Editing a nanobody against a 4Fe-4S ferredoxin domain

The binder covers a largely nonpolar patch of helices, loops and a little strand on its target, a 4Fe-4S ferredoxin iron-sulfur binding domain protein from Synergistota. Every structure and binding effect described here is predicted by computation, not measured.

Target: MAKGRINVLEEYCKSCGLCVAACPVKVLRISEKINSRGHRPVEQFKEGCIGCAMCATSCPDAAIEVFKVVEG

Starting nanobody: QVQLVESGGGLVQAGGSLRLSCAASGNLASFYVMGWYRQTPGSQRELVATILRRKHGPAGNTNYVDSVKGRFTISGDNAKNTVYLQMSSLKPEDTAVYYCNLAGYDYEEHGLLDYWGQGTQVTVSS

This is the structural model for those sequences.
């Protein structure tokens, strides 16, 4: 059961990889897409986000928003 | 390569405390995340705590699974390339093998660098 979800602002992402290393449940990777600035944005590639925001707080470009899943 | 050596596990009565240590050696990235995960037989490894590390500079953000918040503290010592997990108010359900993890990102290979220790047993008796 997922306790969180993320939204990647792909045009802000510069492919630094800090969020990939920071994710404690290891659900992020650098995608094969190319954004309009020439970078490959990060993506979530499997379920399991826990809403911890380590990815967002580690991102130097503020490219990730994190949301808690509300029960109910 | 990176090697991780855990220590500090053992047997403790409920309500007690232990401090786990994980020393990292080898060619470390400029930014990396160290953490503790635990596993009981028949289950997948689960997150306990992580801490962002810089090769030069202060430790960064920490994260904890809800079940240990307020009881466990992760910290680091840059001079020793070591992280600690201070465990207090231990409960029988904290019994598990605790594994140290170091994760980094390789810009040139565009991949996760993911290293694990051998694990240290923590047993909390009632």
């Amino acid at each position: 059961m997922a306790k969180g979800r993320i939204n990647v602002l792909e045009e802000y992402c510069k492919s630094c990889g800090l969020c990939v290393a920071a994710c404690p449940v290891k659900v992020l990777r650098i995608s094969e897409k190319i954004n309009s600035r020439g970078h490959r944005p990060v993506e979530q590639f499997k379920e399991g986000c826990i809403g911890c925001a380590m990815c967002a707080t580690s991102c130097p470009d503020a490219a990730i928003e994190v949301f808690k899943v509300v029960e109910g | 390569q990176v090697q991780l050596v855990e220590s500090g596990g053992g047997l403790v009565q409920a309500g007690g405390s232990l401090r786990l240590s994980c020393a990292a050696s080898g060619n470390l990235a400029s930014f990396y995340v160290m953490g503790w995960y635990r596993q009981t037989p028949g289950s997948q490894r689960e997150l306990v705590a992580t801490i962002l590390r810089r090769k030069h500079g202060p430790a960064g953000n920490t994260n904890y699974v809800d079940s240990v918040k307020g009881r466990f503290t992760i910290s680091g010592d840059n001079a020793k390339n070591t992280v600690y997990l201070q465990m207090s108010s231990l409960k029988p359900e904290d019994t598990a093998v605790y594994y140290c993890n170091l994760a980094g990102y390789d810009y040139e290979e565009h991949g996760l660098l993911d290293y694990w220790g051998q694990g240290t047993q923590v047993t909390v008796s009632s």

Numbering is sequential along each chain and follows no antibody scheme. All edits are in the binder, and each variant is built on and compared with the best design so far.

Problem. What does N101Y, in CDR3, do?

Solution. It is expected to reduce affinity. Binder Asn101 hydrogen-bonds to target Lys26, whereas with tyrosine the complex cannot be modelled reliably. The ring may be too bulky to replace the small amide.

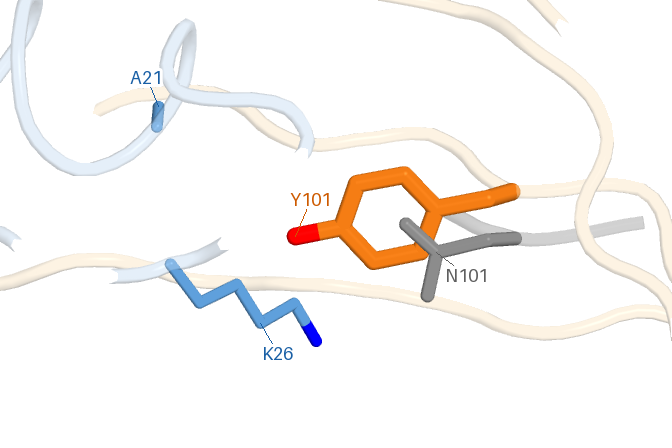
N101Y beside target Ala21 and Lys26, with the old side chain gray, the new one orange and target residues blue. Each close-up shows one of several predicted models, with close polar atoms joined by dashes; some don't hold up in repeat predictions, and the text doesn't count them.

Problem. How does V33G, in CDR1, fare?

Solution. It comes out ahead in the prediction and is kept. Valine rests on target Ala21 and Ala22, while glycine only grazes Ala21. However, binder Phe31 gains contact with target Gly17 and Ala21, and binder Tyr37 gains a hydrogen bond to target Lys26. Removing the side chain may let its neighbours settle against the helix.

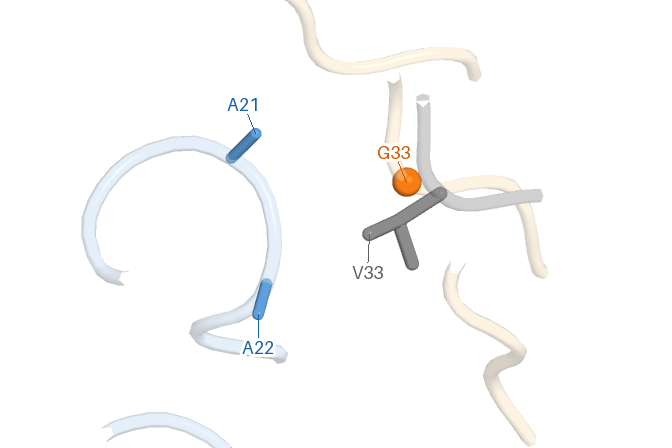
V33G with target Ala21 and Ala22.

Problem. What follows from Y105F, in CDR3?

Solution. The edit is expected to help and is carried forward. The ring keeps target Gly17, Val20 and Ile30 and picks up Cys16, so this nonpolar spot probably suits a ring without a hydroxyl. Binder Asp114 forms a salt bridge with target Lys26 and binder Leu52 meets target Met54, although the Phe31 contact with Gly17 and the Tyr37 hydrogen bond to Lys26 disappear.

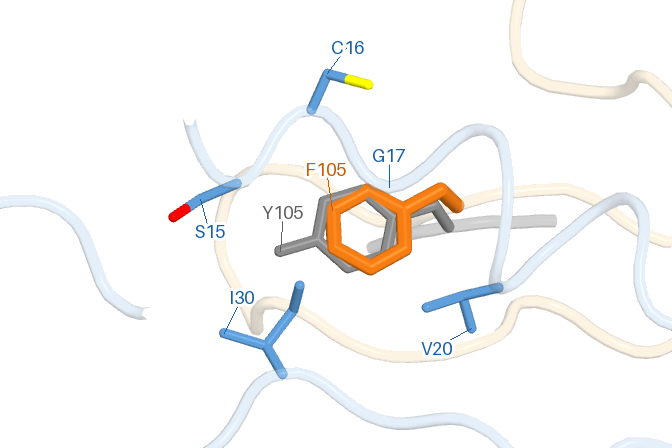
Y105F among target Cys16, Gly17, Val20 and Ile30.

Problem. How does F31H, in CDR1, affect binding?

Solution. The predicted effect is negative. Phenylalanine has no steady contact in the best design so far, and histidine reaches target Leu18. Yet amid other rearrangements, binder Phe105 loses target Cys16 and binder Leu52 trades target Met54 for Ala21. These losses may outweigh the gains.

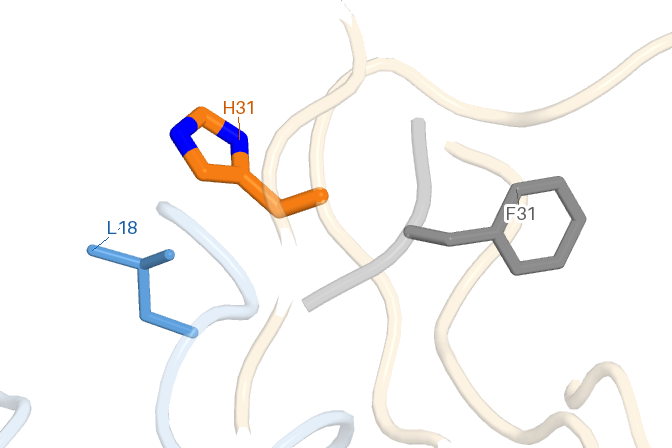
F31H beside target Leu18.

Problem. What happens with R54H+N101F+G104K, spanning CDR2 and CDR3?

Solution. The variant is predicted to destabilize the complex greatly, and no dependable binding arrangement emerges. Beforehand, binder Arg54 has no lasting contact, Gly104 skims target Ala21, and Asn101 bonds to target Lys26. Losing that bond is a plausible cause, but the edits cannot be separated.

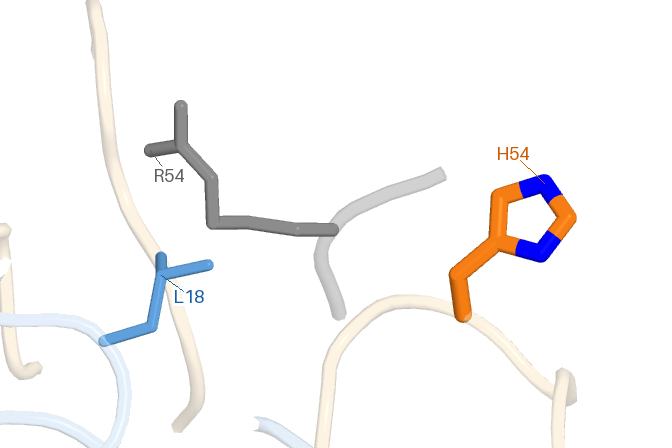
R54H near target Leu18, with the variant laid onto the earlier pose.

Problem. What is the effect of Y107R, in CDR3?

Solution. Predicted affinity is about unchanged, and the edit is not kept. Tyrosine lies against target Cys16 and hydrogen-bonds to its backbone, while arginine hardly reaches it. A new contact between binder His110 and target Ile30 may compensate.

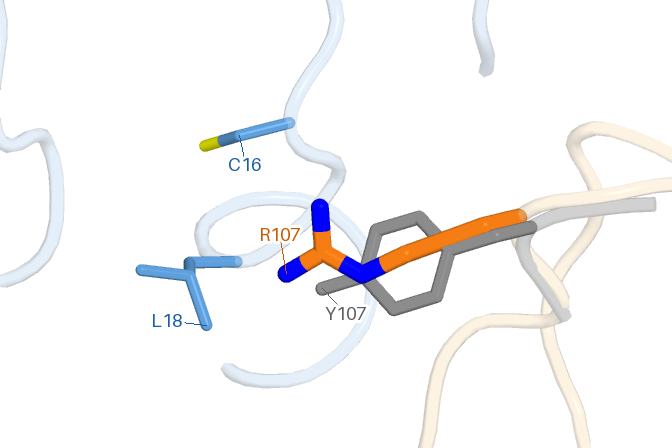
Y107R with target Cys16 and Leu18.

Problem. Where does L52S, in CDR2, leave the design?

Solution. It comes out far behind in the prediction. Leucine covers target Ala22 and Met54, but serine only brushes Met54. A short polar side chain probably leaves this hydrophobic surface poorly covered.

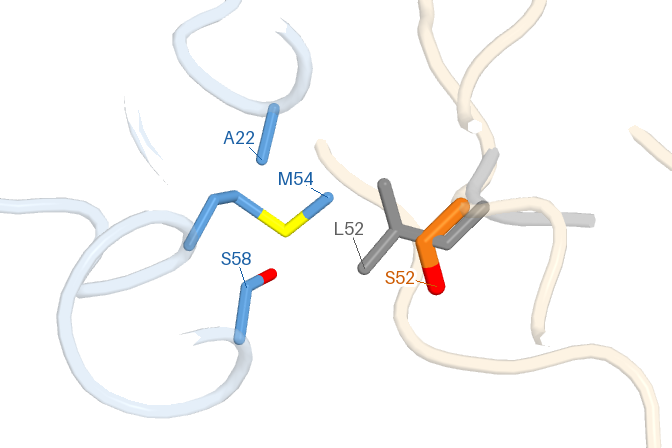
L52S near target Ala22, Met54 and Ser58.

Problem. What does A103L, in CDR3, do?

Solution. It is expected to hurt badly. Alanine lightly touches target Ala21 and Lys26, and with leucine the binder's placement becomes uncertain. There is probably no room for the larger side chain.

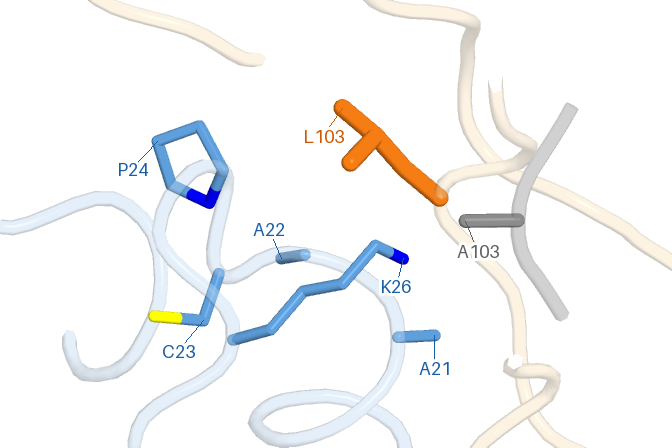
A103L near target Ala21, Ala22, Pro24 and Lys26.

Problem. How does T50D+P58A+G104V, in CDR2 and CDR3, fare?

Solution. The predicted effect is strongly negative, with no trustworthy model of the complex. Before editing, binder Thr50 sits against target Pro24, binder Pro58 has no stable contact, and Gly104 grazes target Ala21. A charge against proline or crowding at position 104 could be responsible, but neither is tested alone.

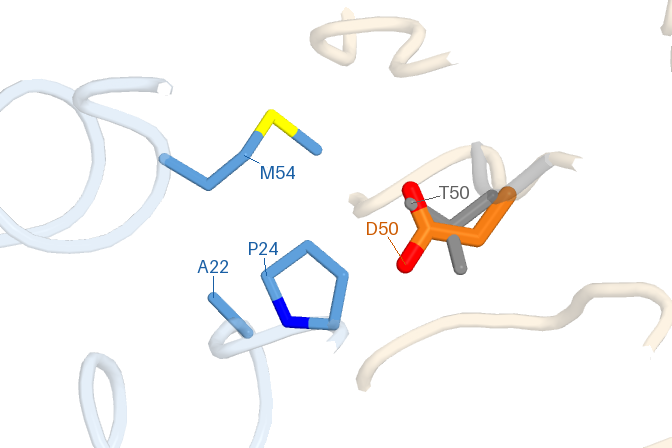
T50D near target Ala22, Pro24 and Met54, with the variant laid onto the earlier pose.

Problem. What follows from N101I, in CDR3?

Solution. It is expected to reduce affinity sharply. The binder's position becomes unclear, and isoleucine's side chain cannot reproduce the hydrogen bond to target Lys26. This suggests that polarity matters here as well as size.

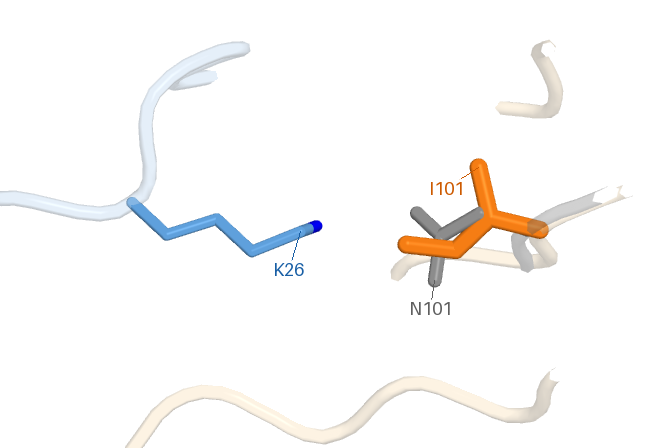
N101I beside target Lys26, with the variant laid onto the earlier pose.

Problem. How does P58N, in CDR2, affect binding?

Solution. The predicted effect is about neutral, so proline stays. Neither side chain engages the target steadily, which probably explains the tolerance. Binder Tyr37 stops leaning on target Lys26 at no evident cost.

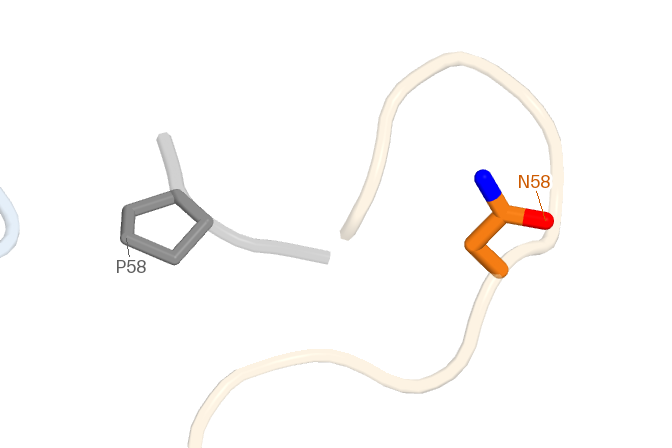
P58N, with the old binder laid onto the new pose and no target residue close enough to draw.

Problem. What is the effect of F105Q, in CDR3?

Solution. It is predicted to destabilize the complex severely. Phenylalanine spans target Cys16, Gly17, Val20 and Ile30, while glutamine yields no reliable complex. A flexible polar chain seems a poor substitute for the broad face that both tyrosine and phenylalanine offer.

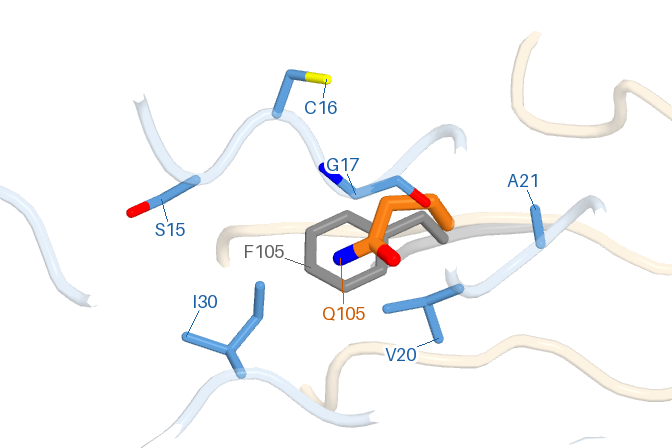
F105Q among target Cys16, Gly17, Val20 and Ile30, with the variant laid onto the earlier pose.

Problem. What happens with L112Y, in CDR3?

Solution. The variant comes out behind in the prediction. Leucine lies against target Val20 and Lys26. Tyrosine keeps Val20, gives up Lys26, reaches target Arg29 and hydrogen-bonds to the backbone of Ile30. Among other shifts, binder Phe105 loses target Cys16 and binder Leu52 loses target Met54, so accommodating the ring may disturb the wider fit.

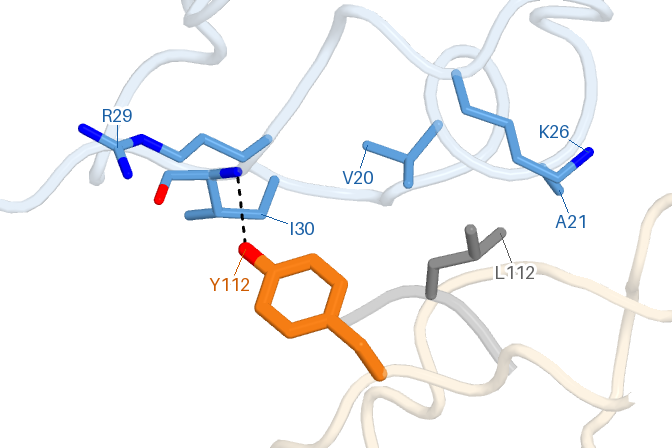
L112Y near target Val20, Lys26, Arg29 and Ile30.

Problem. What does N101K, in CDR3, do?

Solution. It is expected to hurt considerably, and the complex cannot be placed with confidence. A long, positive side chain replaces the hydrogen-bond partner of target Lys26 and may repel it. Like tyrosine and isoleucine, lysine lacks asparagine's compact amide.

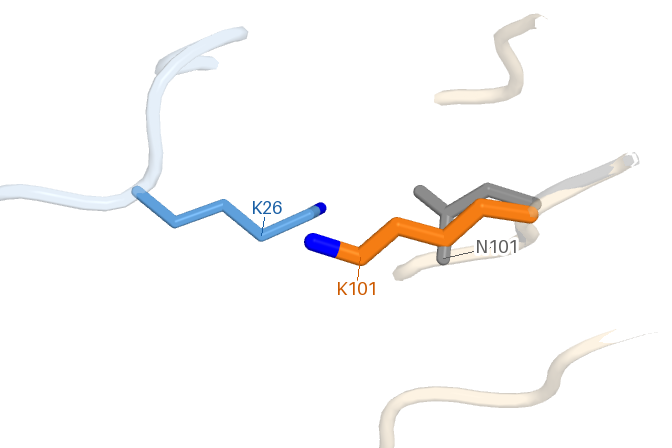
N101K beside target Lys26, with the variant laid onto the earlier pose.

Problem. How does L112E, in CDR3, fare?

Solution. The predicted effect is negative and large. Glutamate only skims target Val20 and Leu28, and forms no salt bridge with nearby Lys26. Leucine's nonpolar contact with Val20 and Lys26 appears more useful than an opposite charge.

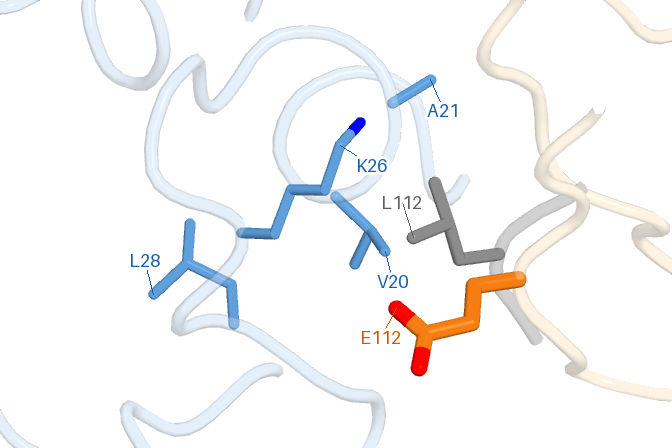
L112E near target Val20, Lys26 and Leu28.

Problem. What follows from L112P, in CDR3?

Solution. It is expected to reduce affinity. Proline holds target Val20 but loses Lys26, and may also constrain the loop. Of the residues tried here, only leucine lies against both.

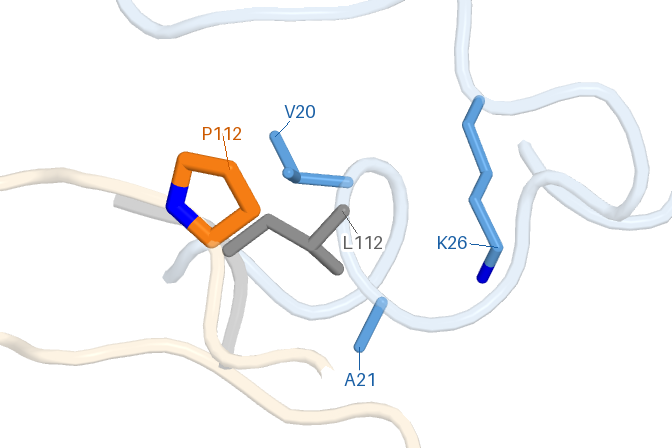
L112P near target Val20, Ala21 and Lys26.

Problem. Where does F31H+G104A+Y107R, in CDR1 and CDR3, leave the design?

Solution. The variant is expected to enhance affinity, and all three edits are kept. Binder His31 gains target Leu18, Ala104 grazes target Ala21 as glycine does, and Arg107 retains tyrosine's hydrogen bond to the target Cys16 backbone. Binder Ala103 settles onto target Ala21, while binder Tyr37 and Asn61 lose contact with target Lys26 and Met54, respectively. Alone, F31H is predicted to hurt and Y107R to be neutral, and G104A is never tried singly, so the credit belongs to the combination.

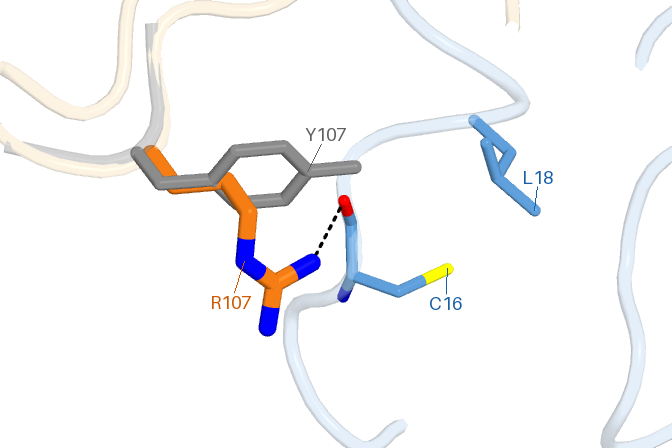
Y107R with target Cys16 and Leu18.

The best design overall carries F31H+V33G+G104A+Y105F+Y107R. It comes out far ahead of the start in the prediction, with a confidently modelled interface.

Final nanobody: QVQLVESGGGLVQAGGSLRLSCAASGNLASHYGMGWYRQTPGSQRELVATILRRKHGPAGNTNYVDSVKGRFTISGDNAKNTVYLQMSSLKPEDTAVYYCNLAAFDREEHGLLDYWGQGTQVTVSS

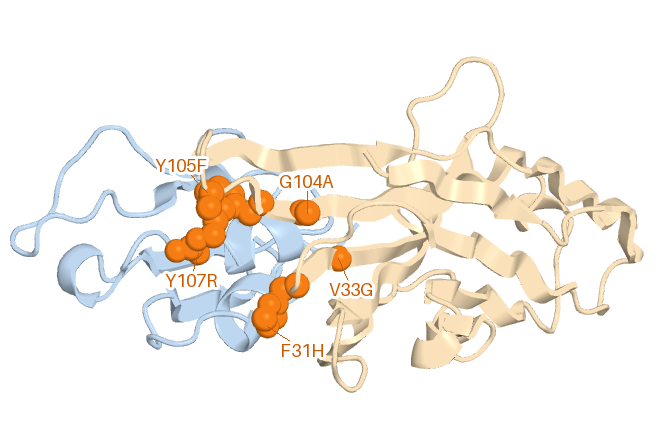
The final complex, with the target pale blue, the binder pale orange and side chains that differ from the start as orange spheres.

Against this target, the predictions favor close nonpolar cover around a polar anchor. Binder position 105 does best with phenylalanine across target Cys16, Gly17, Val20 and Ile30. Leucine suits binder position 52, over target Ala22 and Met54, and position 112, over target Val20 and Lys26. The anchor is binder Asn101, hydrogen-bonded to target Lys26, with the Asp114 salt bridge alongside.

Near target Ala21, the predictions favor small binder residues: glycine at 33, alanine at 103, and glycine or alanine at 104. Binder His31 and Arg107 are favored only in the combination with Ala104. Binder Tyr37, Leu47 and Thr50 meet target Pro24, Asn61 meets target Thr57, and Asn63 meets target Cys52 and Met54, though none is tested singly.

The predictions argue against replacing binder Asn101, adding bulk at 103, or putting polar or charged side chains like those tried at 52, 105 and 112. They also caution that a new contact can accompany a poorer overall fit.